# Shaping a minibinder against a Streptomyces DJ-1/PfpI family protein

The target is a DJ-1/PfpI family protein from an unclassified Streptomyces.

Target sequence: MPQSRTVVVLSFPGYQEVEFWYPVFRAREAGADLHLVTSDPEGCESHLGYPVVPTSTVEHLAGLTIDALVVPGGVGAVPVASAGQRALIGDFSVRHGHLVSSGTGTDLVRSLLGPGFTSPNWLTAPDADGMPELYRELFSRWSQK

Starting minibinder: MRRRFRSRAERRRYALRVRRRLLRKLRRLFRESGDQTPRIERLLAAVEEIIEPGIDPYYFRRR

The predicted pose of the binder on its target:
């Protein structure tokens, strides 16, 4: 049954725990090929100090089709992305798959893609409370087309 | 804004409090997902397994 999706979840210093971990757990339950990519190669901590260790570097993703690129927000601040993370976001705007952002992560995406950019494959939620609806929509799209 | 800890034990206790709050919120959101299949129950169980053994602040050696 080789029909796993490739899911990349970005992480940044000060990340909102739910906006990061909810996608991670939902993707894991769905059997995704999951990649956690932090801006600092040693990892980072949430705004409350909860750590994450990266599983992959941007270089490890070269040549992979990314079915979902997830961009969580911070708390009260737009995340500061590494050059590699910025490139992933920038390239995703013209490729297949979904860009899934929330909170101030959506502000990061907008700053990189431009204030007028829209796409039917760019899914957003305003905050952590929007996670169930956001990922219900993503999985619905995967099940149909 | 930097948290200052007098020992590794104090830092660990703080991290466990953060973990507990995170788990509570995740359980609520998983229930709100509208998925009433056994997968949600397995997802909740998996959260306990992953976070409990890996809540150590130095857990980055696990995947």
């Amino acid at each position: 049954m080789p029909q796993s999706r490739t899911v990349v979840v970005l992480s940044f210093p000060g990340y909102q725990e739910v906006e990061f971990w909810y996608p991670v757990f939902r993707a894991r339950e769905a059997g995704a090929d999951l990649h956690l990519v932090t801006s600092d190669p040693e990892g980072c901590e949430s705004h409350l100090g909860y750590p994450v260790v990266p599983t992959s570097t941007v270089e490890h993703l070269a040549g992979l089709t990314i079915d979902a690129l997830v961009v969580p927000g911070g708390v009260g601040a737009v995340p500061v992305a590494s050059a590699g993370q910025r490139a992933l976001i920038g390239d995703f705007s013209v490729r297949h798959g979904h860009l899934v952002s929330s909170g101030t992560g959506t502000d990061l995406v907008r700053s990189l893609l431009g204030p007028g950019f829209t796409s039917p494959n760019w899914l957003t939620a305003p905050d952590a409370d929007g996670m169930p609806e956001l990922y219900r929509e993503l999985f619905s799209r995967w099940s149909q087309k | 804004m930097r948290r200052r800890f007098r020992s590794r034990a104090e830092r660990r206790r703080y991290a466990l409090r953060v973990r507990r709050r995170l788990l509570r919120k995740l359980r609520r959101l998983f229930r709100e997902s509208g998925d009433q299949t056994p997968r949600i129950e397995r997802l909740l169980a998996a959260v306990e397994e992953i976070i409990e053994p890996g809540i150590d602040p130095y857990y980055f050696r696990r995947r």

Every structure and binding effect described here comes from computation rather than measurement.

## 1. L29→V/S33→N

L29→V/S33→N makes for a worse predicted binder. In the binder's first helix, L29 rests against target Y22 and P132, and the backbone of S33 hydrogen bonds to target R136. The candidate has no reliable placement. Valine's shorter reach may matter, but the substitutions can't be separated.

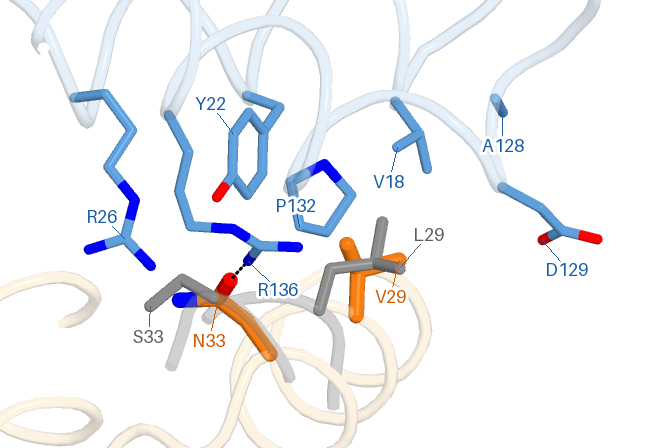
L29→V/S33→N near target Y22, P132 and R136, with old side chains in gray, new ones in orange and target residues in blue. These views use one predicted model apiece and draw its polar contacts as dashes; some don't hold up in repeat predictions, and the text doesn't count them.

## 2. F30→V/G34→D

The F30→V/G34→D change badly hurts predicted binding. Binder F30 lies against Y22, F25 and R26 on a target helix, while loop residue G34 grazes target R136. The candidate's pose is uncertain, and the cost could come from losing either the ring or glycine's flexibility.

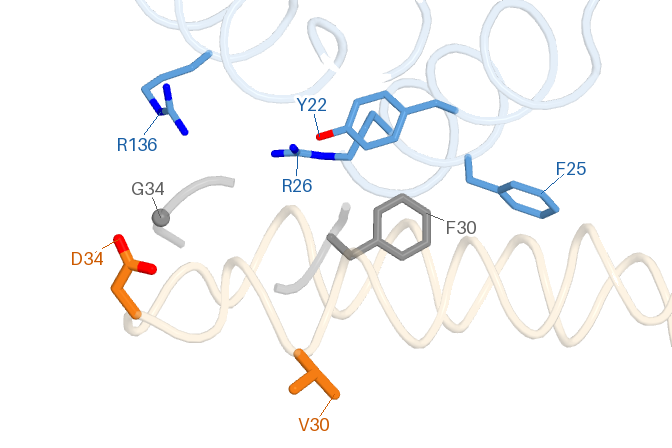
F30→V/G34→D laid onto the earlier pose, beside target Y22, F25, R26 and R136.

## 3. V18→L/L43→G

For V18→L/L43→G, the prediction is a loss of affinity. Binder V18 meets target L48 and Y50, and L43, in the second helix, leans on target R26 and E29. No dependable pose emerges. Leucine may crowd the first site, or glycine may loosen the helix at the second.

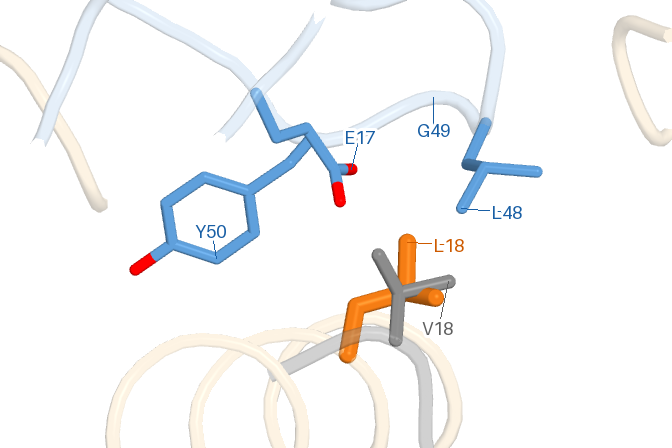
V18→L with target E17, L48 and Y50.

## 4. R3→F

R3→F comes out as a predicted loss, with no convincing placement on the target. R3 sits in the binder's opening loop and only brushes target L48, so the contacts don't explain the result.

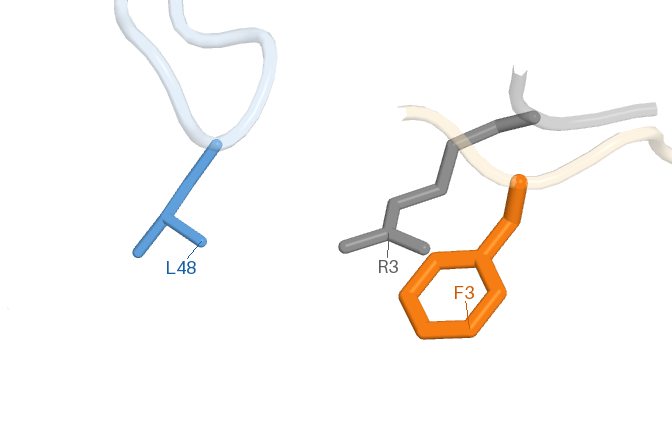
R3→F near target L48.

## 5. L22→A

Against the target, L22→A makes for a far worse predicted binder, one without a settled pose. From the first helix, L22 reaches target E17, V18, W21 and Y50. Alanine probably leaves a gap in this largely hydrophobic patch.

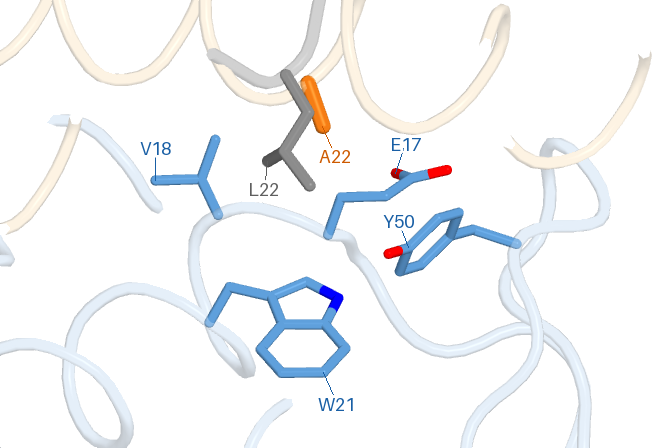
L22→A among target E17, V18, W21 and Y50.

## 6. G54→H

The G54→H change helps predicted binding. G54, in the binder's second helix, hardly reaches target Y50. Histidine settles against target L36, and its backbone hydrogen bonds to that of target V53, so the gain plausibly comes from engaging more surface.

Elsewhere, binder R39 takes over from R42 in a salt bridge with target E29, and binder S33 gains a hydrogen bond to target R26. Binder L26 loses target W21, and E32 loses its bond to target R136. This candidate becomes the baseline.

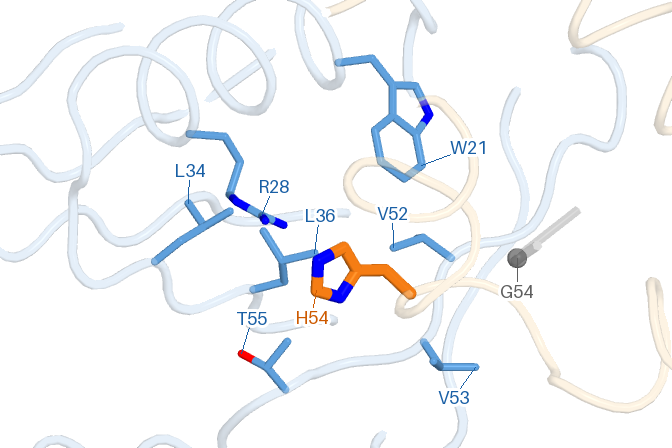
G54→H with the old binder laid onto the new pose, near target L36, V52 and V53.

## 7. R21→H/R39→M

With R21→H/R39→M, predicted affinity is essentially unchanged. Binder position 21 gives up a faint contact with target L48, and methionine at 39 trades the salt bridge to target E29 for a glancing touch. That bridge appears dispensable. The baseline stays.

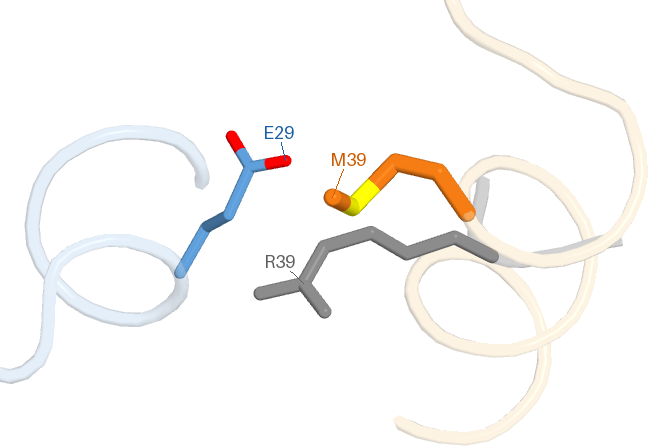
R39→M beside target E29.

## 8. A15→P/F30→L

The computed verdict on A15→P/F30→L is a large loss, and the pose becomes uncertain. Binder A15 only skims target Y50, but proline there would likely disrupt the first helix. Leucine also replaces the ring that meets target Y22, F25 and R26, so neither substitution can take the blame alone.

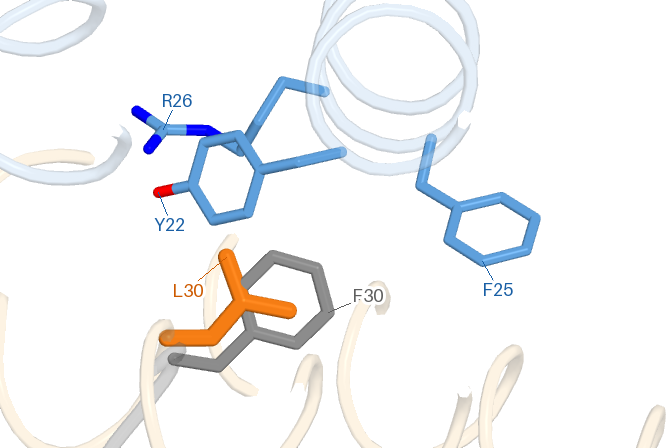
F30→L with target Y22, F25 and R26.

## 9. H54→Q

H54→Q makes for a worse binder in the prediction. Glutamine still hydrogen bonds to the backbone of target V53, but lies against V52 and V53 instead of L36. Binder I55 loses target P51, and new contacts, including binder Y58 with target E45, don't compensate. Histidine's ring may fit this particular pose better.

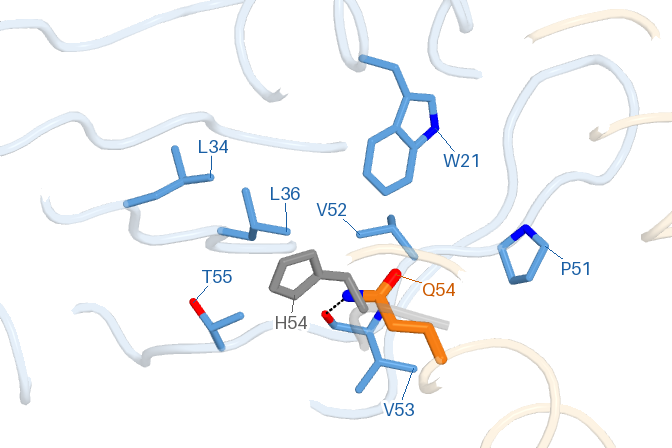
H54→Q near target L36, P51, V52 and V53.

## 10. E49→N

The E49→N change is expected to hurt binding. E49, in the binder's second helix, has a marginal contact with target R28, which asparagine doesn't keep. Weaker charge attraction or poorer helix formation could be responsible, but the contacts say little.

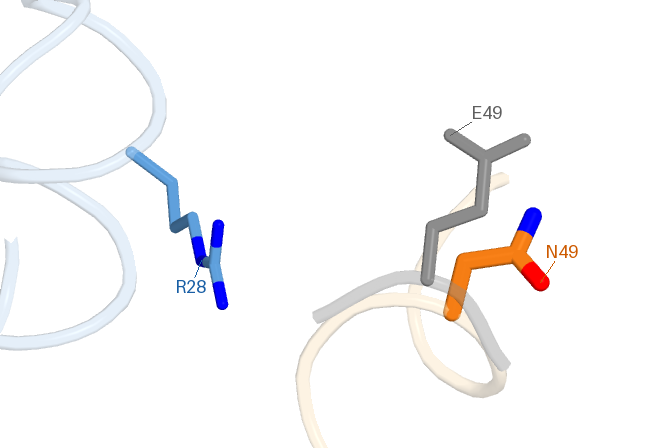
E49→N near target R28.

## 11. L26→Y

For L26→Y, the prediction is a large loss of affinity, with no trustworthy pose. Binder L26 nestles against the rings of target Y22 and F25. Tyrosine is bulkier and has a polar tip, which this spot probably can't accommodate.

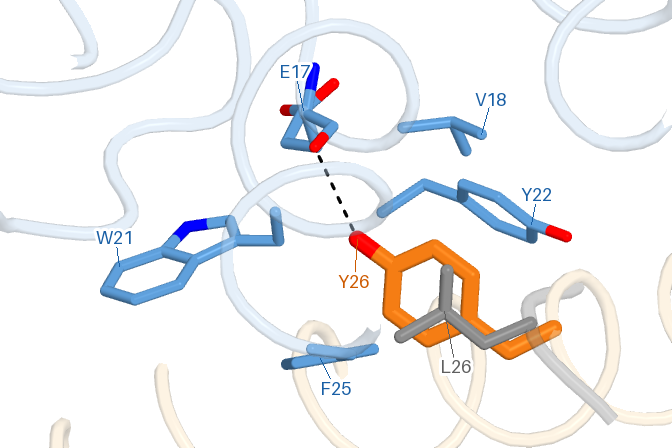
L26→Y with target W21, Y22 and F25.

## 12. I51→L/R62→H

I51→L/R62→H comes out as a large predicted gain. In the binder's second helix, I51 touches target W21, F25 and Y50. Leucine keeps W21 and Y50 and adds a hydrogen bond from its backbone to Y50. Position 62 has no lasting target contact either way, which makes leucine the likelier cause, though it isn't tested alone.

Binder A15, R21 and I50 also pick up target Y50, L48 and W21, respectively, while H54 loses target L36 and its backbone-to-backbone bond with V53. Both substitutions join the baseline.

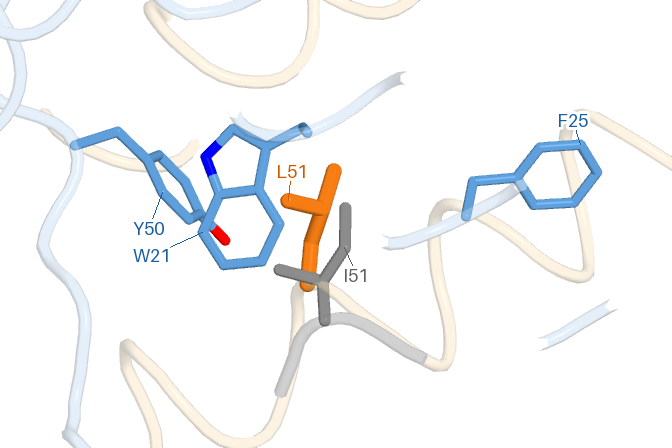
I51→L among target W21, F25 and Y50.

## 13. S33→A/V47→A

Against the target, S33→A/V47→A makes for a better predicted binder. By now binder S33 only grazes target Y22, P132 and R136, whereas alanine sits against P132. Position 47 keeps its contact with target F25 despite shrinking. Binder F30 loses F25, and I50 loses target W21.

Alanine favors helices and suits a nonpolar neighbor like proline, which may explain the gain, but the credit belongs to the pair. Both are carried forward.

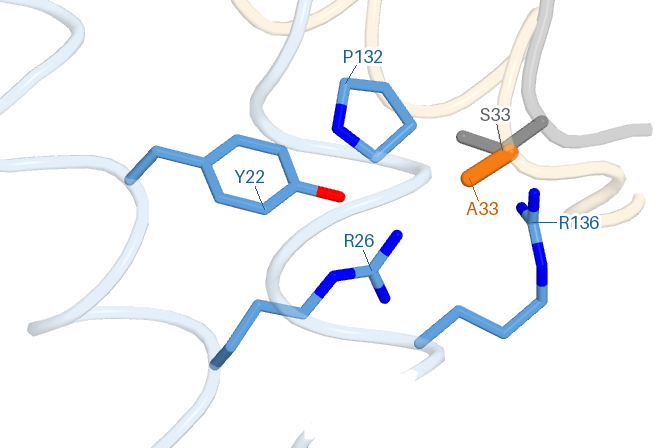
S33→A near target Y22, P132 and R136.

## 14. A33→R/I55→F

The A33→R/I55→F change sharply hurts predicted binding. Binder R33 leaves target P132 and forms a salt bridge with E29, but also presses against positively charged R26. Target R26 in turn loses binder F30 and its salt bridge with binder D35. Position 55 touches target Y50 with either side chain. Repulsion and crowding around R26 are plausible causes, though phenylalanine may contribute.

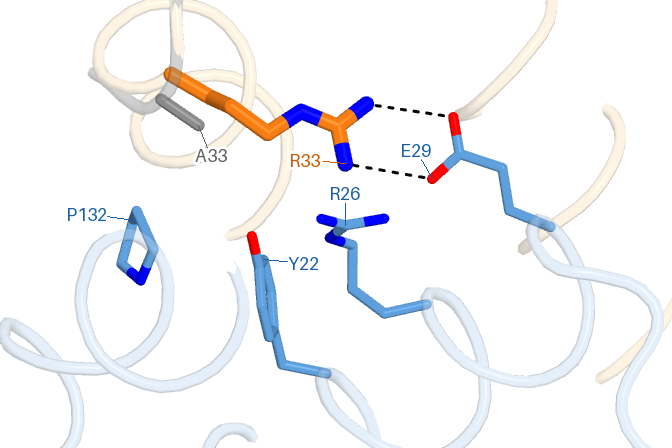
A33→R with target R26, E29 and P132.

## 15. R21→E/H54→Q

With R21→E/H54→Q, predicted affinity stays about the same. Binder E21 lets go of target L48. Like the histidine in this baseline, Q54 touches target W21 and V52 and hydrogen bonds to the V53 backbone, and it adds Y50 and P51. Unlike in candidate 9, there is no L36 contact to lose, which may be why glutamine is tolerated. The baseline is kept.

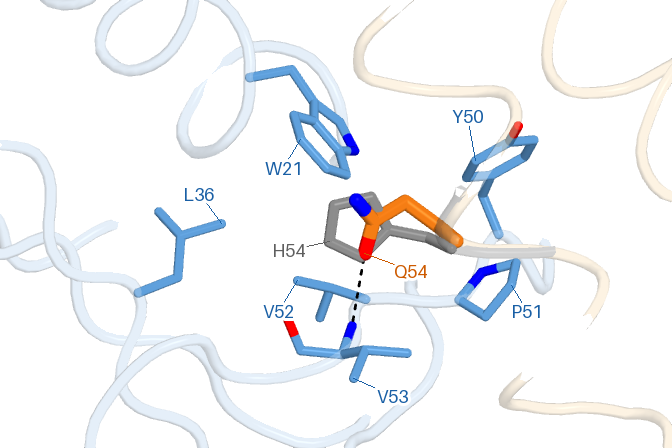
H54→Q near target W21, Y50, V52 and V53.

## 16. D35→F/L43→K

The computed verdict on D35→F/L43→K is a loss. Phenylalanine removes the salt bridge between the binder's loop and target R26. Lysine turns the contact of L43 with target E29 into a salt bridge, but brings positive charge close to R26. Binder L29 and F30 also lose target Y22 and R26, respectively. As in candidate 14, pairing with E29 seems not to offset disturbing R26.

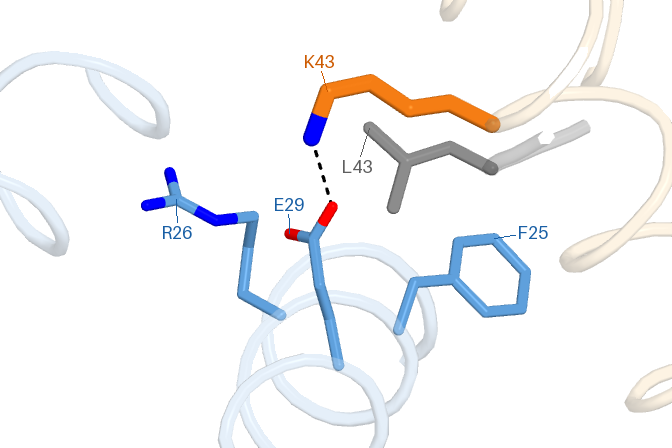
L43→K beside target F25, R26 and E29.

## 17. R3→F/A46→E

R3→F/A46→E leaves the predicted strength of binding about where it was. Neither binder position holds a contact with the target before or after, which fits a neutral result but leaves the earlier cost of R3→F unexplained. Neither substitution is kept.

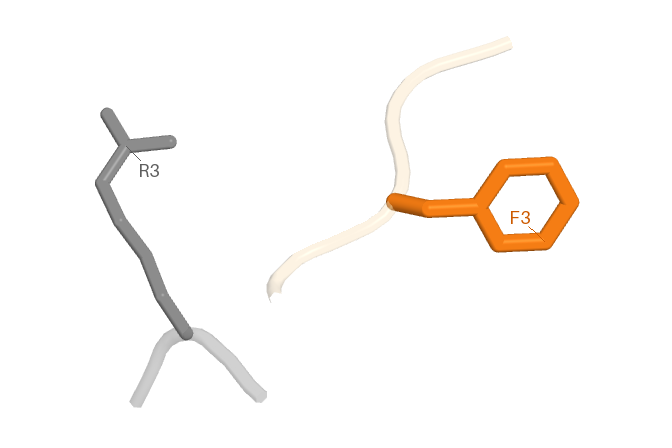
R3→F with the old binder laid onto the new pose and no target residue close enough to draw.

## 18. R19→K/F30→A

The R19→K/F30→A change is roughly neutral for predicted binding. Binder K19 preserves arginine's contact with target Y50. A30 loses target Y22 and scarcely reaches R26, but binder L43 gains F25 and R26, and I50 regains W21, perhaps compensating. The ring is therefore not essential here, and the losses in candidates 2 and 8 may owe something to their other substitutions. The baseline stands.

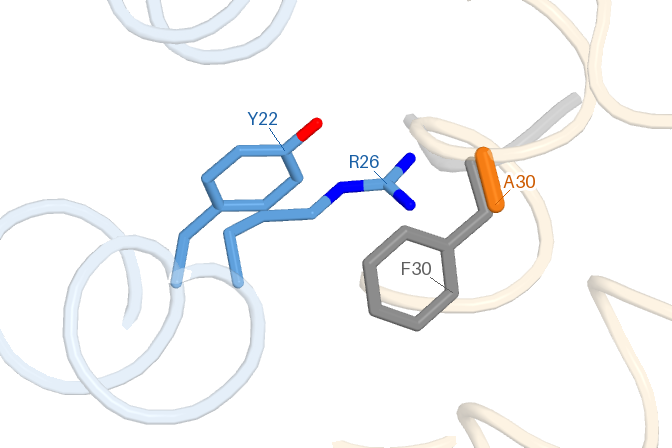
F30→A near target Y22 and R26.

## What this target wants

The best design is candidate 13, which carries S33→A/V47→A/I51→L/G54→H/R62→H. It has a confidently modelled interface and is predicted to bind far better than the start.

Final sequence: MRRRFRSRAERRRYALRVRRRLLRKLRRLFREAGDQTPRIERLLAAAEEILEPHIDPYYFRHR

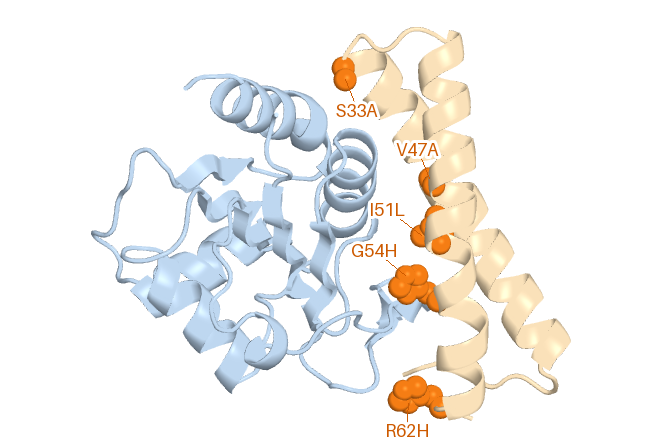
The final complex, with the target pale blue, the binder pale orange and side chains that differ from the start as orange spheres.

The predictions favor well-fitted aliphatic side chains over the target's W21, Y22, F25 and Y50. Binder L22 and L26 have the clearest support, since shrinking the first or enlarging the second is very costly. V18, L29 and L43 also line the interface, though they are only changed in pairs.

Leucine at binder position 51 and alanines at 33 and 47 belong to favored combinations. Position 54 does better with histidine than glycine, reaching the target around V52 and V53, while glutamine's showing depends on context. Glutamate is preferred to asparagine at 49.

Near target R26, the predictions favor keeping binder D35 and avoiding new positive charge at 33 or 43, even when it pairs with target E29. Proline or glycine introduced within the helices also appears only in poorer candidates. Binder positions 19, 21, 39 and 46 look more forgiving, and 30 can accept alanine.